Mutating an antibody Fv against an SRPBCC family protein from Pseudomonadota

Target sequence: MRVELSCSLPQKPEWVWERVKQSSTLDFVAGPLIRFKPKAPAFPAVWKEGEYPASMRLFGVLPIGNQTIGIEYPPDAPPMTLRDNGHGTMAKKWDHWIIVQPEGDGTRYTDRVDVSAGVLTPFVALFARAFYAHRQRRWKRMAKR

Starting Fv, numbered sequentially along each chain: VH: QVQLQESGPGLVAPSQSLSITCTVSGFSLTTYGVNWVRQPPGKGLEWLGMILSNGNTRYNSALKSRLSISKDNSKSQVFLKMNSLHTDDTARYYCARTVDNLLDYWGQGTTLTVSS VL: DIVLTQSPASLSASVGETVTITCRASGNIDDFLAWYQQKQGKSPQLLVYYASTLKDGVPSRFSGSGSGTQYSLKINSLQPDDFGSYYCQHGYSYPYTFGGGTKLEIK

A model of the two together, with the target as the first chain:
């Protein structure tokens, strides 16, 4: 089941793309709703292709399971595209694509996710929609001048 | 409590195949990937390949044609298969857990001798 | 493939000395570099994540540093338990590679 949300950001695409590649951005845009605690001592400052196992806490306190973040920079994709081909406790498939595109003087930022959780897929998709709406509100806050 | 343990045949003739099993405990193969690394006697470490938590594999480019890595998540086992063995394949073989593209826990290793 | 060149290949030092081992990458690896210690007859053990972050339980006399293509592992106030072989490894891109190793011998 696919969920897709877009928003406009008042920053140049290059500025947005540099932040997409930073692990600190995940903490800012997911918080305070979801906190990701890496299984390593820390996440790398800049994402490279690889797997990054983490635990998730709702509002930083309630454990809601594990997520393995699977960073890819697909060679066949448009420029400024990052894929988190992830999976975890909530869903066997959490295949998240971030697409950064020019839009006038600013940026069109898109989150696209394909989720699969068996019979729970519709509920997981509703959660995903709410989560990425939250993340995009946080993106707008970060992008303000 | 994280543990990895390799088991293999010890001695194998040239041109035959190697099969080594890595049995893991204290973590899930659906959360972490596993690497294979070898060390010839008195030599350095050579990365052979890995299986990601999602089941995808990556291989050392020089050995890719002879290697196959697979796993059974329910048995907590990772398998290394290497075909067409040479005496140069004599080494200690390790499995190691991946975290963030780095190898945080290693097995004790198992020695393979390739000799006629 | 990214090649890691370690130097020196071997090193002798006395207890209490400070030593530095270097690792040079053939291309930028953005701090995706680990250091491992291997004592004779034992498996390698991770010392350092991400060029500079110590694994839990590693003594603070060890420190990693560097960026880009140049990295180092420094051992202050050498102890008898520090001798063995040291390896760097990059996780920047596939395939992962190791440095050639540095053998540290206590005099």
């Amino acid at each position: 089941m696919r969920v897709e949300l877009s928003c406009s950001l008042p920053q140049k695409p290059e500025w947005v793309w540099e932040r997409v590649k930073q692990s600190s951005t995940l903490d800012f845009v997911a918080g305070p709703l979801i906190r990701f605690k890496p299984k390593a001592p820390a996440f790398p400052a800049v994402w490279k292709e690889g797997e990054y196992p983490a635990s998730m806490r709702l509002f930083g306190v309630l454990p809601i399971g594990n997520q393995t973040i699977g960073i890819e920079y697909p060679p066949d994709a448009p420029p400024m595209t990052l894929r988190d081909n992830g999976h975890g406790t909530m869903a066997k498939k959490w295949d998240h694509w971030i697409i950064v595109q020019p839009e006038g003087d600013g940026t069109r930022y898109t989150d696209r996710v394909d989720v699969s959780a068996g019979v729970l897929t519709p509920f997981v998709a509703l959660f995903a929609r709410a989560f990425y709406a939250h993340r995009q509100r946080r993106w707008k806050r970060m992008a303000k001048r | 409590q994280v543990q990895l343990q390799e088991s293999g045949p010890g001695l194998v003739a040239p041109s035959q195949s190697l099969s080594i099993t890595c049995t893991v405990s204290g973590f899930s193969l659906t959360t972490y990937g596993v690497n294979w690394v070898r060390q010839p006697p008195g030599k350095g470490l050579e990365w052979l390949g890995m299986i990601l938590s999602n089941g995808n594999t990556r291989y050392n480019s020089a050995l890719k044609s002879r290697l196959s890595i697979s796993k059974d998540n329910s048995k907590s086992q990772v398998f290394l298969k290497m075909n067409s063995l040479h005496t140069d394949d004599t080494a200690r073989y390790y499995c190691a857990r991946t975290v963030d593209n780095l190898l945080d826990y290693w097995g004790q290793g198992t020695t393979l001798t390739v000799s006629s | 493939d990214i090649v890691l060149t370690q130097s020196p290949a071997s090193l002798s030092a006395s207890v209490g000395e400070t030593v530095t081992i270097t690792c040079r990458a053939s291309g930028n690896i953005d701090d995706f570099l680990a250091w491992y210690q291997q004592k004779q007859g034992k498996s390698p053990q991770l010392l350092v994540y991400y060029a500079s972050t110590l694994k839990d339980g590693v003594p603070s006399r060890f420190s990693g540093s560097g960026s880009g293509t140049q990295y180092s592992l420094k051992i202050n106030s050498l102890q008898p338990d520090d001798f063995g072989s040291y390896y760097c490894q990059h996780g920047y891109s596939y395939p992962y590679t190791f440095g050639g190793g540095t053998k540290l011998e206590i005099k």

Every structure and every effect on binding described here comes from computation, not from experiment.

1. Is the heavy-chain Val99His/Asp100Asn/Asn101Ser plus light-chain Asp30Lys variant predicted to bind more strongly than the starting design? No, far more weakly. It cannot be placed reliably, so only the old contacts are known. In heavy-chain CDR-H3, Val99 rests against target Ala40 and Pro53, while Asp100 and Asn101 hydrogen-bond to the backbone of target Glu51 and Glu49. Light-chain Asp30 forms a salt bridge with target Lys48, which a lysine might instead repel. The starting design remains the working design.

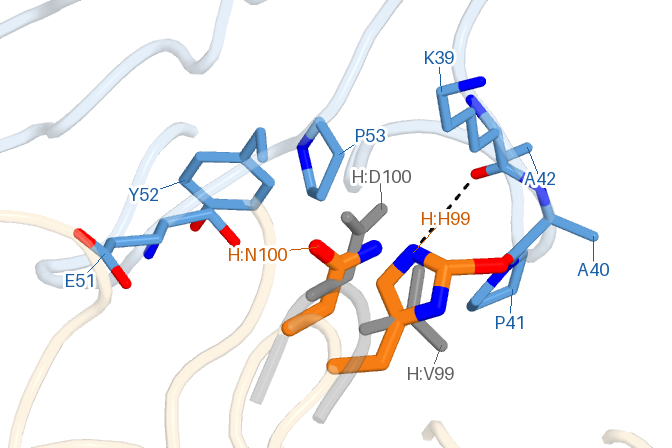
Heavy-chain Asp100Asn and Val99His near target Ala40, Glu51, Tyr52 and Pro53, with old side chains gray, new ones orange and target residues blue. Throughout, dashed lines are the polar contacts of just the one model drawn; the text counts only contacts that most of the models share.

2. Does heavy-chain Asn54Lys/Asp100Ser plus light-chain Tyr92Asp cost any predicted binding? No, it gains binding, and all three mutations enter the working design. In heavy-chain CDR-H2, Lys54 hydrogen-bonds to target Asn85 and lies against His87, both of which asparagine only grazed. Heavy-chain Ser100 keeps the backbone bond to target Glu51 and adds contact with Pro41. In light-chain CDR-L3, Asp92 turns a simple contact with target Lys48 into a salt bridge. Any of these could help, evidently enough to offset losses such as heavy-chain Thr31's bond to target Thr68.

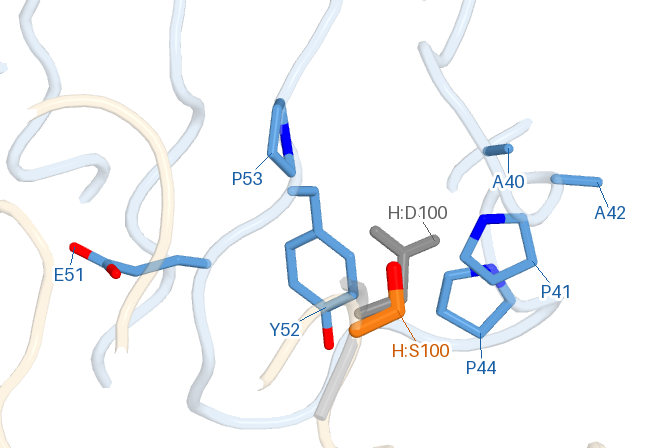
Heavy-chain Asp100Ser with target Pro41, Glu51, Tyr52 and Pro53.

3. What is the verdict on heavy-chain Lys54Gly/Val99His plus light-chain Tyr50Trp/Tyr94Arg? It is predicted to be detrimental. Heavy-chain Gly54 gives up the bond to target Asn85, although His99 gains bonds to the backbone of target Lys39 and Ala40. In light-chain CDR-L2, Trp50 covers target Pro41 through Pro44 but loses tyrosine's hydrogen bond to the Ala42 backbone. Light-chain Arg94, like tyrosine, only brushes the target. The lost bonds may outweigh the new ones.

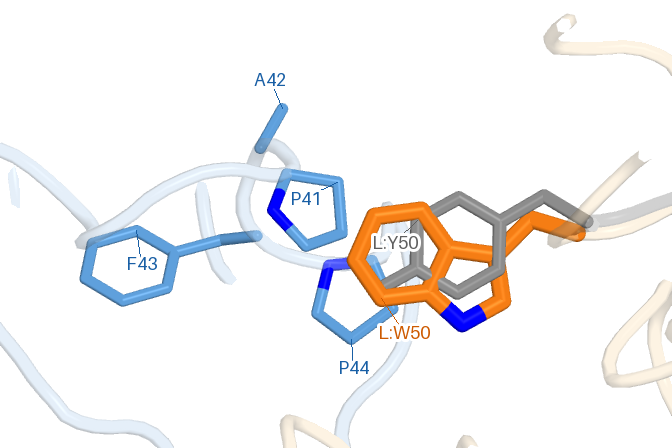
Light-chain Tyr50Trp with target Pro41, Ala42, Phe43 and Pro44.

4. How would you categorise heavy-chain Thr30Phe/Ser53Asp/Asn101Thr? It is predicted to be strongly affinity-reducing, and no dependable binding arrangement emerges. In the working design, heavy-chain Thr30 skims target His87, Ser53 hydrogen-bonds to target Glu51 and His87, and Asn101 reaches the target's Glu49 backbone. Aspartate would put a negative charge beside Glu51, a plausible but unisolated cause.

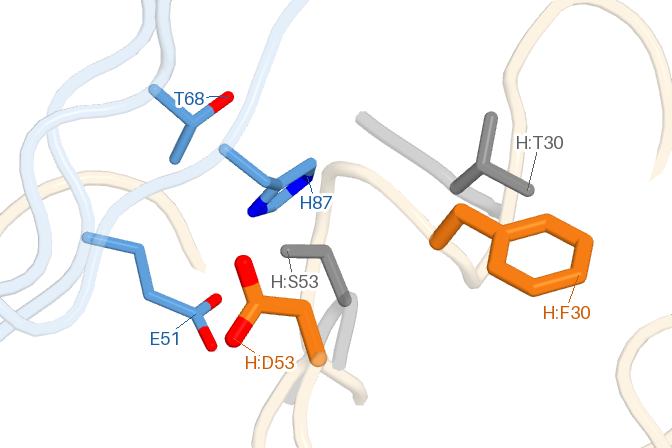
Heavy-chain Ser53Asp and Thr30Phe with target Glu51, Thr68 and His87.

5. Is the heavy-chain Thr30Ser/Leu52Val/Ser53Leu plus light-chain Tyr50Lys variant a stronger binder in the model? No, it is much weaker, and its position on the target is uncertain. On the heavy chain, Thr30Ser alters a marginal contact, Leu52Val shortens a side chain touching target Glu51, and Ser53Leu removes a hydrogen-bonding hydroxyl. The light chain loses the ring that lay over target Ala42, Phe43 and Pro44. Either of the last two changes could be costly.

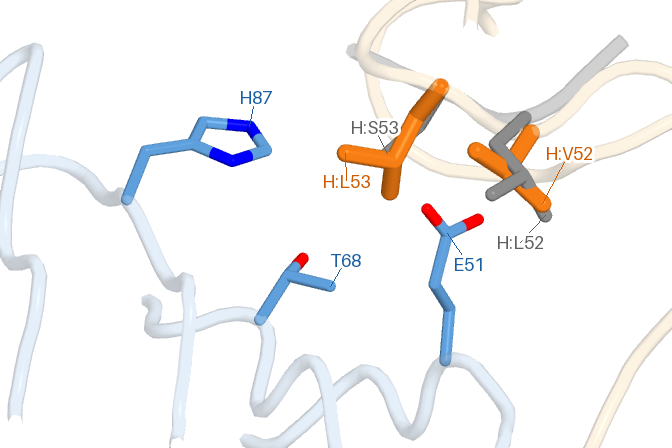
Heavy-chain Ser53Leu and Leu52Val with target Glu51, Thr68 and His87.

6. Does heavy-chain Tyr32Phe/Ser53Trp cost anything in predicted binding? Yes, a great deal is lost. Heavy-chain Phe32, in CDR-H1, still meets target Pro53. Trp53 keeps its bonds to target Glu51 and spreads over Gly86 and His87, but no longer hydrogen-bonds to His87. Heavy-chain Thr31 and Lys54 also lose contact with target Pro53 and His87, respectively, suggesting that the bulky ring displaces its neighbours.

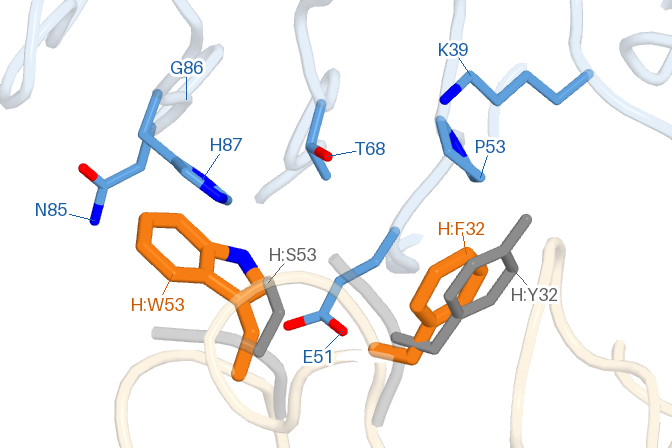
Heavy-chain Ser53Trp and Tyr32Phe with target Glu51, Pro53, Gly86 and His87.

7. What is the verdict on light-chain Asp92Glu/Tyr94Lys? The prediction is that it harms binding. Light-chain Glu92 preserves the salt bridge with target Lys48, and Lys94 stays at the fringe of target Glu49 and Gly50, as tyrosine did. Heavy-chain Ser100 slips off target Pro41, but the contacts otherwise offer little explanation.

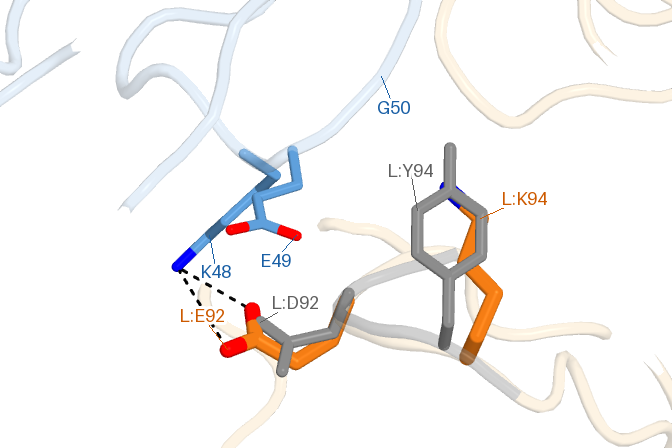
Light-chain Asp92Glu and Tyr94Lys with target Lys48, Glu49 and Gly50.

8. How would you categorise heavy-chain Ser53Tyr/Ser100Arg plus light-chain Tyr50Arg? It is expected to reduce affinity sharply, and the model finds no trustworthy fit. Two small heavy-chain serines that bond to target Glu51 become large residues, and the light-chain tyrosine on the target's Ala42 to Pro44 loop becomes charged. Crowding is a reasonable guess, though it cannot be assigned to one site.

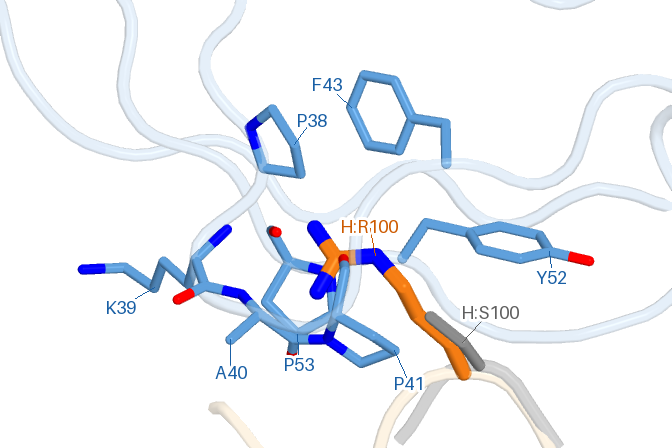
Heavy-chain Ser100Arg, laid onto the earlier design's pose, with target Pro41, Phe43, Tyr52 and Pro53.

9. Is the heavy-chain Leu52Gln plus light-chain Tyr94Asp variant predicted to be a stronger binder? No, it is weaker. Heavy-chain Gln52 touches target Glu51 as leucine did, while light-chain Asp94 loses tyrosine's faint contact, perhaps repelled by target Glu49. Heavy-chain Lys54 leaves target Asn85 and His87 for a backbone bond with Glu51 and a salt bridge with Glu72. A new salt bridge is therefore no guarantee of improvement.

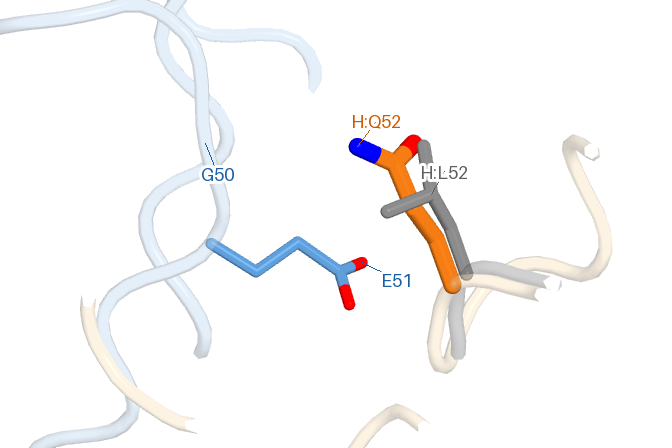
Heavy-chain Leu52Gln with target Gly50 and Glu51.

10. Does heavy-chain Thr31Phe/Lys54Glu carry a cost in predicted binding? No, binding holds about level, and the working design is unchanged. Heavy-chain Phe31 trades contact with target Pro53 for Asn66 and Gly88, and makes a backbone bond to Thr68. Heavy-chain Glu54 abandons target Asn85 and His87 and sits near the like charges of Glu51 and Glu72. A gain and a loss may cancel, or neither position may matter much.

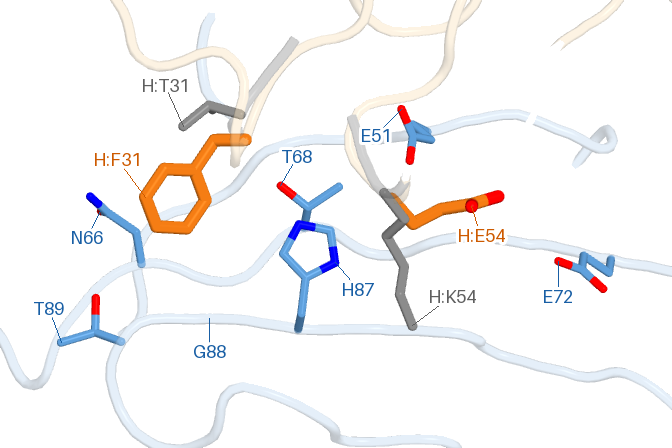
Heavy-chain Lys54Glu and Thr31Phe with target Glu51, Asn66, Thr68, Glu72 and Gly88.

11. What is the verdict on heavy-chain Gly33Trp/Ser100Thr? It is predicted to be highly detrimental, leaving no convincing model of the complex. Heavy-chain Gly33 lies just within reach of target Glu51, so tryptophan may have no room. Threonine adds a branch where heavy-chain Ser100 nestles against target Pro41 and Tyr52, which might disturb its backbone bond to Glu51.

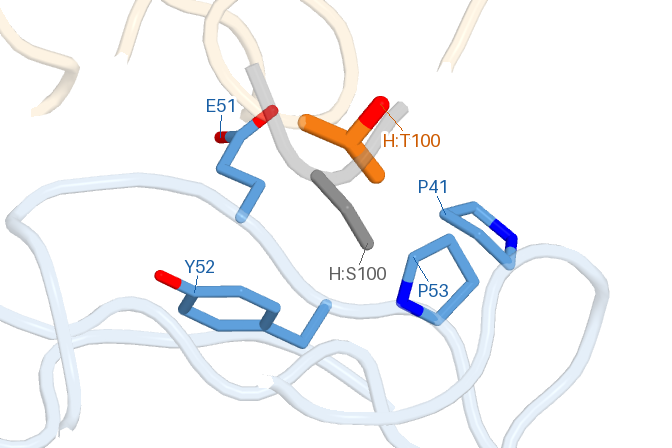
Heavy-chain Ser100Thr with target Pro41, Glu51, Tyr52 and Pro53.

12. How would you categorise heavy-chain Val99Ala plus light-chain Phe32Gln? It is predicted to be affinity-enhancing, and both mutations join the working design. Heavy-chain Ala99 keeps target Pro53 but releases Pro41. In light-chain CDR-L1, Gln32 keeps target Lys48 but releases Pro44. Meanwhile, heavy-chain Thr31 regains its backbone bond to target Thr68. The smaller side chains may let the Fv settle better, consistent with the poor showing of both heavy-chain His99 variants.

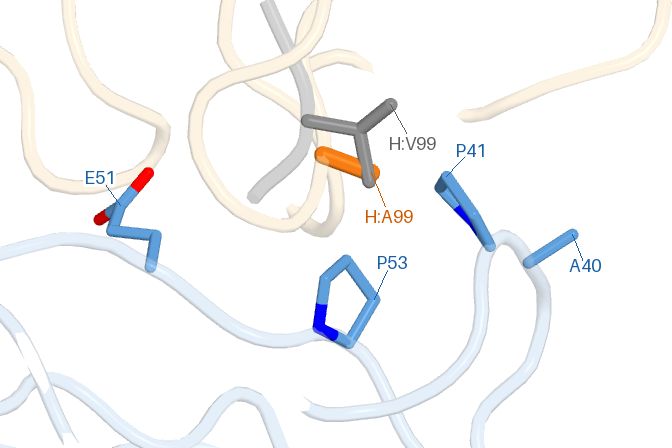
Heavy-chain Val99Ala with target Ala40, Pro41, Glu51 and Pro53.

13. Is the heavy-chain Asn101Arg plus light-chain Tyr50Met/Asp92Glu/Tyr94His variant expected to bind more strongly? No, far more weakly. Heavy-chain Arg101 keeps the bond to the target's Glu49 backbone but now lies against the like-charged Lys48. On the light chain, Met50 loses the bond to target Ala42 and hardly reaches that loop, His94 has no lasting contact, and Glu92 retains the salt bridge. Heavy-chain Ala99 leaves target Pro53 and Ser100 loses its backbone bond to Glu51, suggesting that CDR-H3 is unseated.

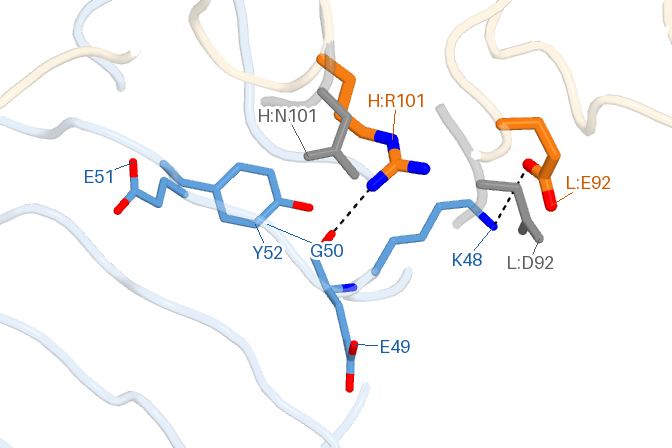
Heavy-chain Asn101Arg and light-chain Asp92Glu with target Lys48, Glu49 and Glu51.

14. Does heavy-chain Asp104Val plus light-chain Gln32Tyr/Asp92Tyr cost any computed binding? Yes, the loss is large. Heavy-chain Val104 makes fuller contact with target Pro41 than aspartate did, and light-chain Tyr32 adds contact with target Pro44 and bonds to the Val46 and Lys48 backbone. Light-chain Tyr92, however, touches target Lys48 without a salt bridge. That charge pair may matter more than the added contacts, although no variant tests it alone.

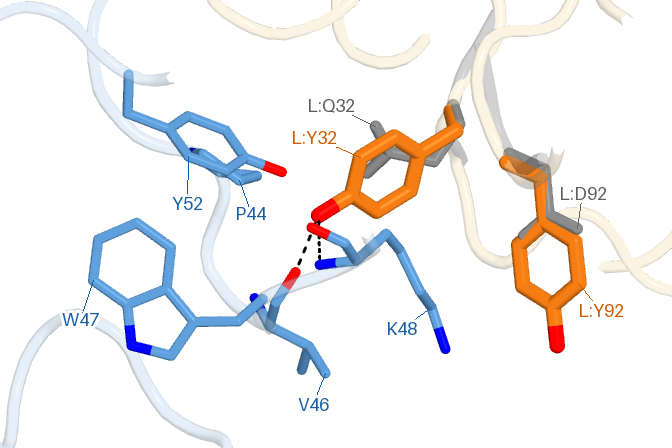
Light-chain Gln32Tyr and Asp92Tyr with target Pro44, Val46 and Lys48.

15. What is the verdict on heavy-chain Arg58Lys/Thr98Ser plus light-chain Lys55Ala/Asp92Glu? It is predicted to be beneficial, and all four mutations are kept. Light-chain Glu92 holds the salt bridge and also lies along target Lys48. The other three positions make no stable contact before or after, so any effect is presumably indirect. Glu92 also appears in two weaker variants, and the contacts do not settle what produces this gain.

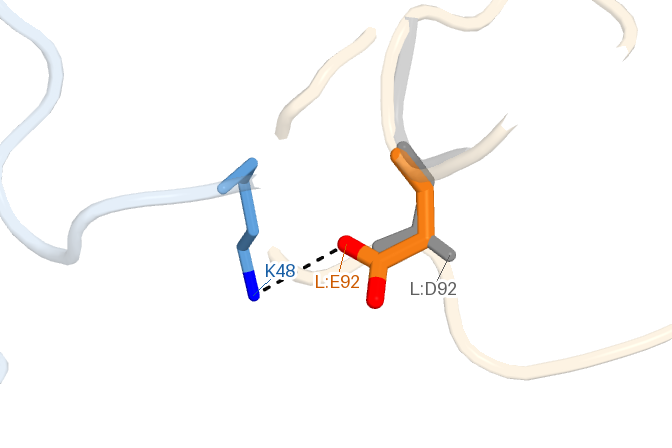
Light-chain Asp92Glu with target Lys48.

This last variant is the best overall, with a confidently modelled interface and far better predicted binding than the start. It carries heavy-chain Asn54Lys/Arg58Lys/Thr98Ser/Val99Ala/Asp100Ser and light-chain Phe32Gln/Lys55Ala/Tyr92Glu.

Final sequence: VH: QVQLQESGPGLVAPSQSLSITCTVSGFSLTTYGVNWVRQPPGKGLEWLGMILSKGNTKYNSALKSRLSISKDNSKSQVFLKMNSLHTDDTARYYCARSASNLLDYWGQGTTLTVSS VL: DIVLTQSPASLSASVGETVTITCRASGNIDDQLAWYQQKQGKSPQLLVYYASTLADGVPSRFSGSGSGTQYSLKINSLQPDDFGSYYCQHGESYPYTFGGGTKLEIK

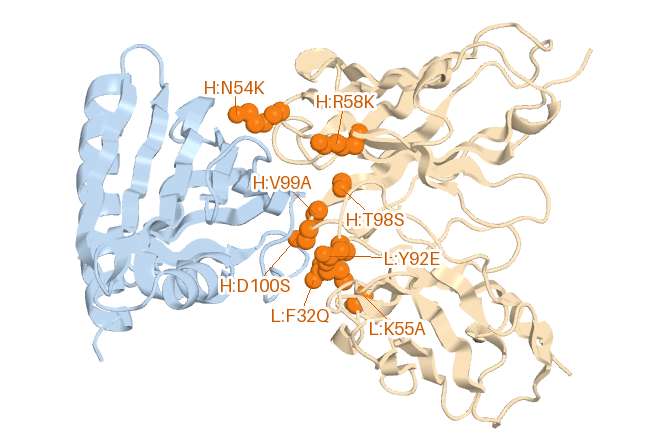
The whole final complex, with the target pale blue, the binder pale orange and side chains that differ from the start as orange spheres.

What does this target want from a binder? Since mutations always come in groups, each preference is an inference. Along the target's Glu51 to Pro53 strand, the predictions favor small heavy-chain residues: Ser53 bonding to Glu51 and His87, Ala99 against Pro53, and Ser100 pairing backbone to backbone with Glu51. They also favor keeping heavy-chain Leu52 against target Glu51 and Asn101 on the Glu49 backbone. Heavy-chain Lys54 reaches target Asn85 and His87, but appears negotiable.

On the light chain, the predictions favor acidic residues at 30 and 92 around target Lys48, with Gln32 alongside. They favor tyrosine at 50, whose ring covers the target's Ala42 to Pro44 loop while its hydroxyl can bond to the backbone. Light-chain Tyr94 is also worth keeping despite its modest contact, since every variant replacing it fares worse.

The predictions argue against bulk at heavy-chain 33, 53, 99 and 100, an acid at heavy-chain 53, and positive charge facing target Lys48. Extra contacts seem a poor trade when they come at the expense of existing hydrogen bonds or salt bridges.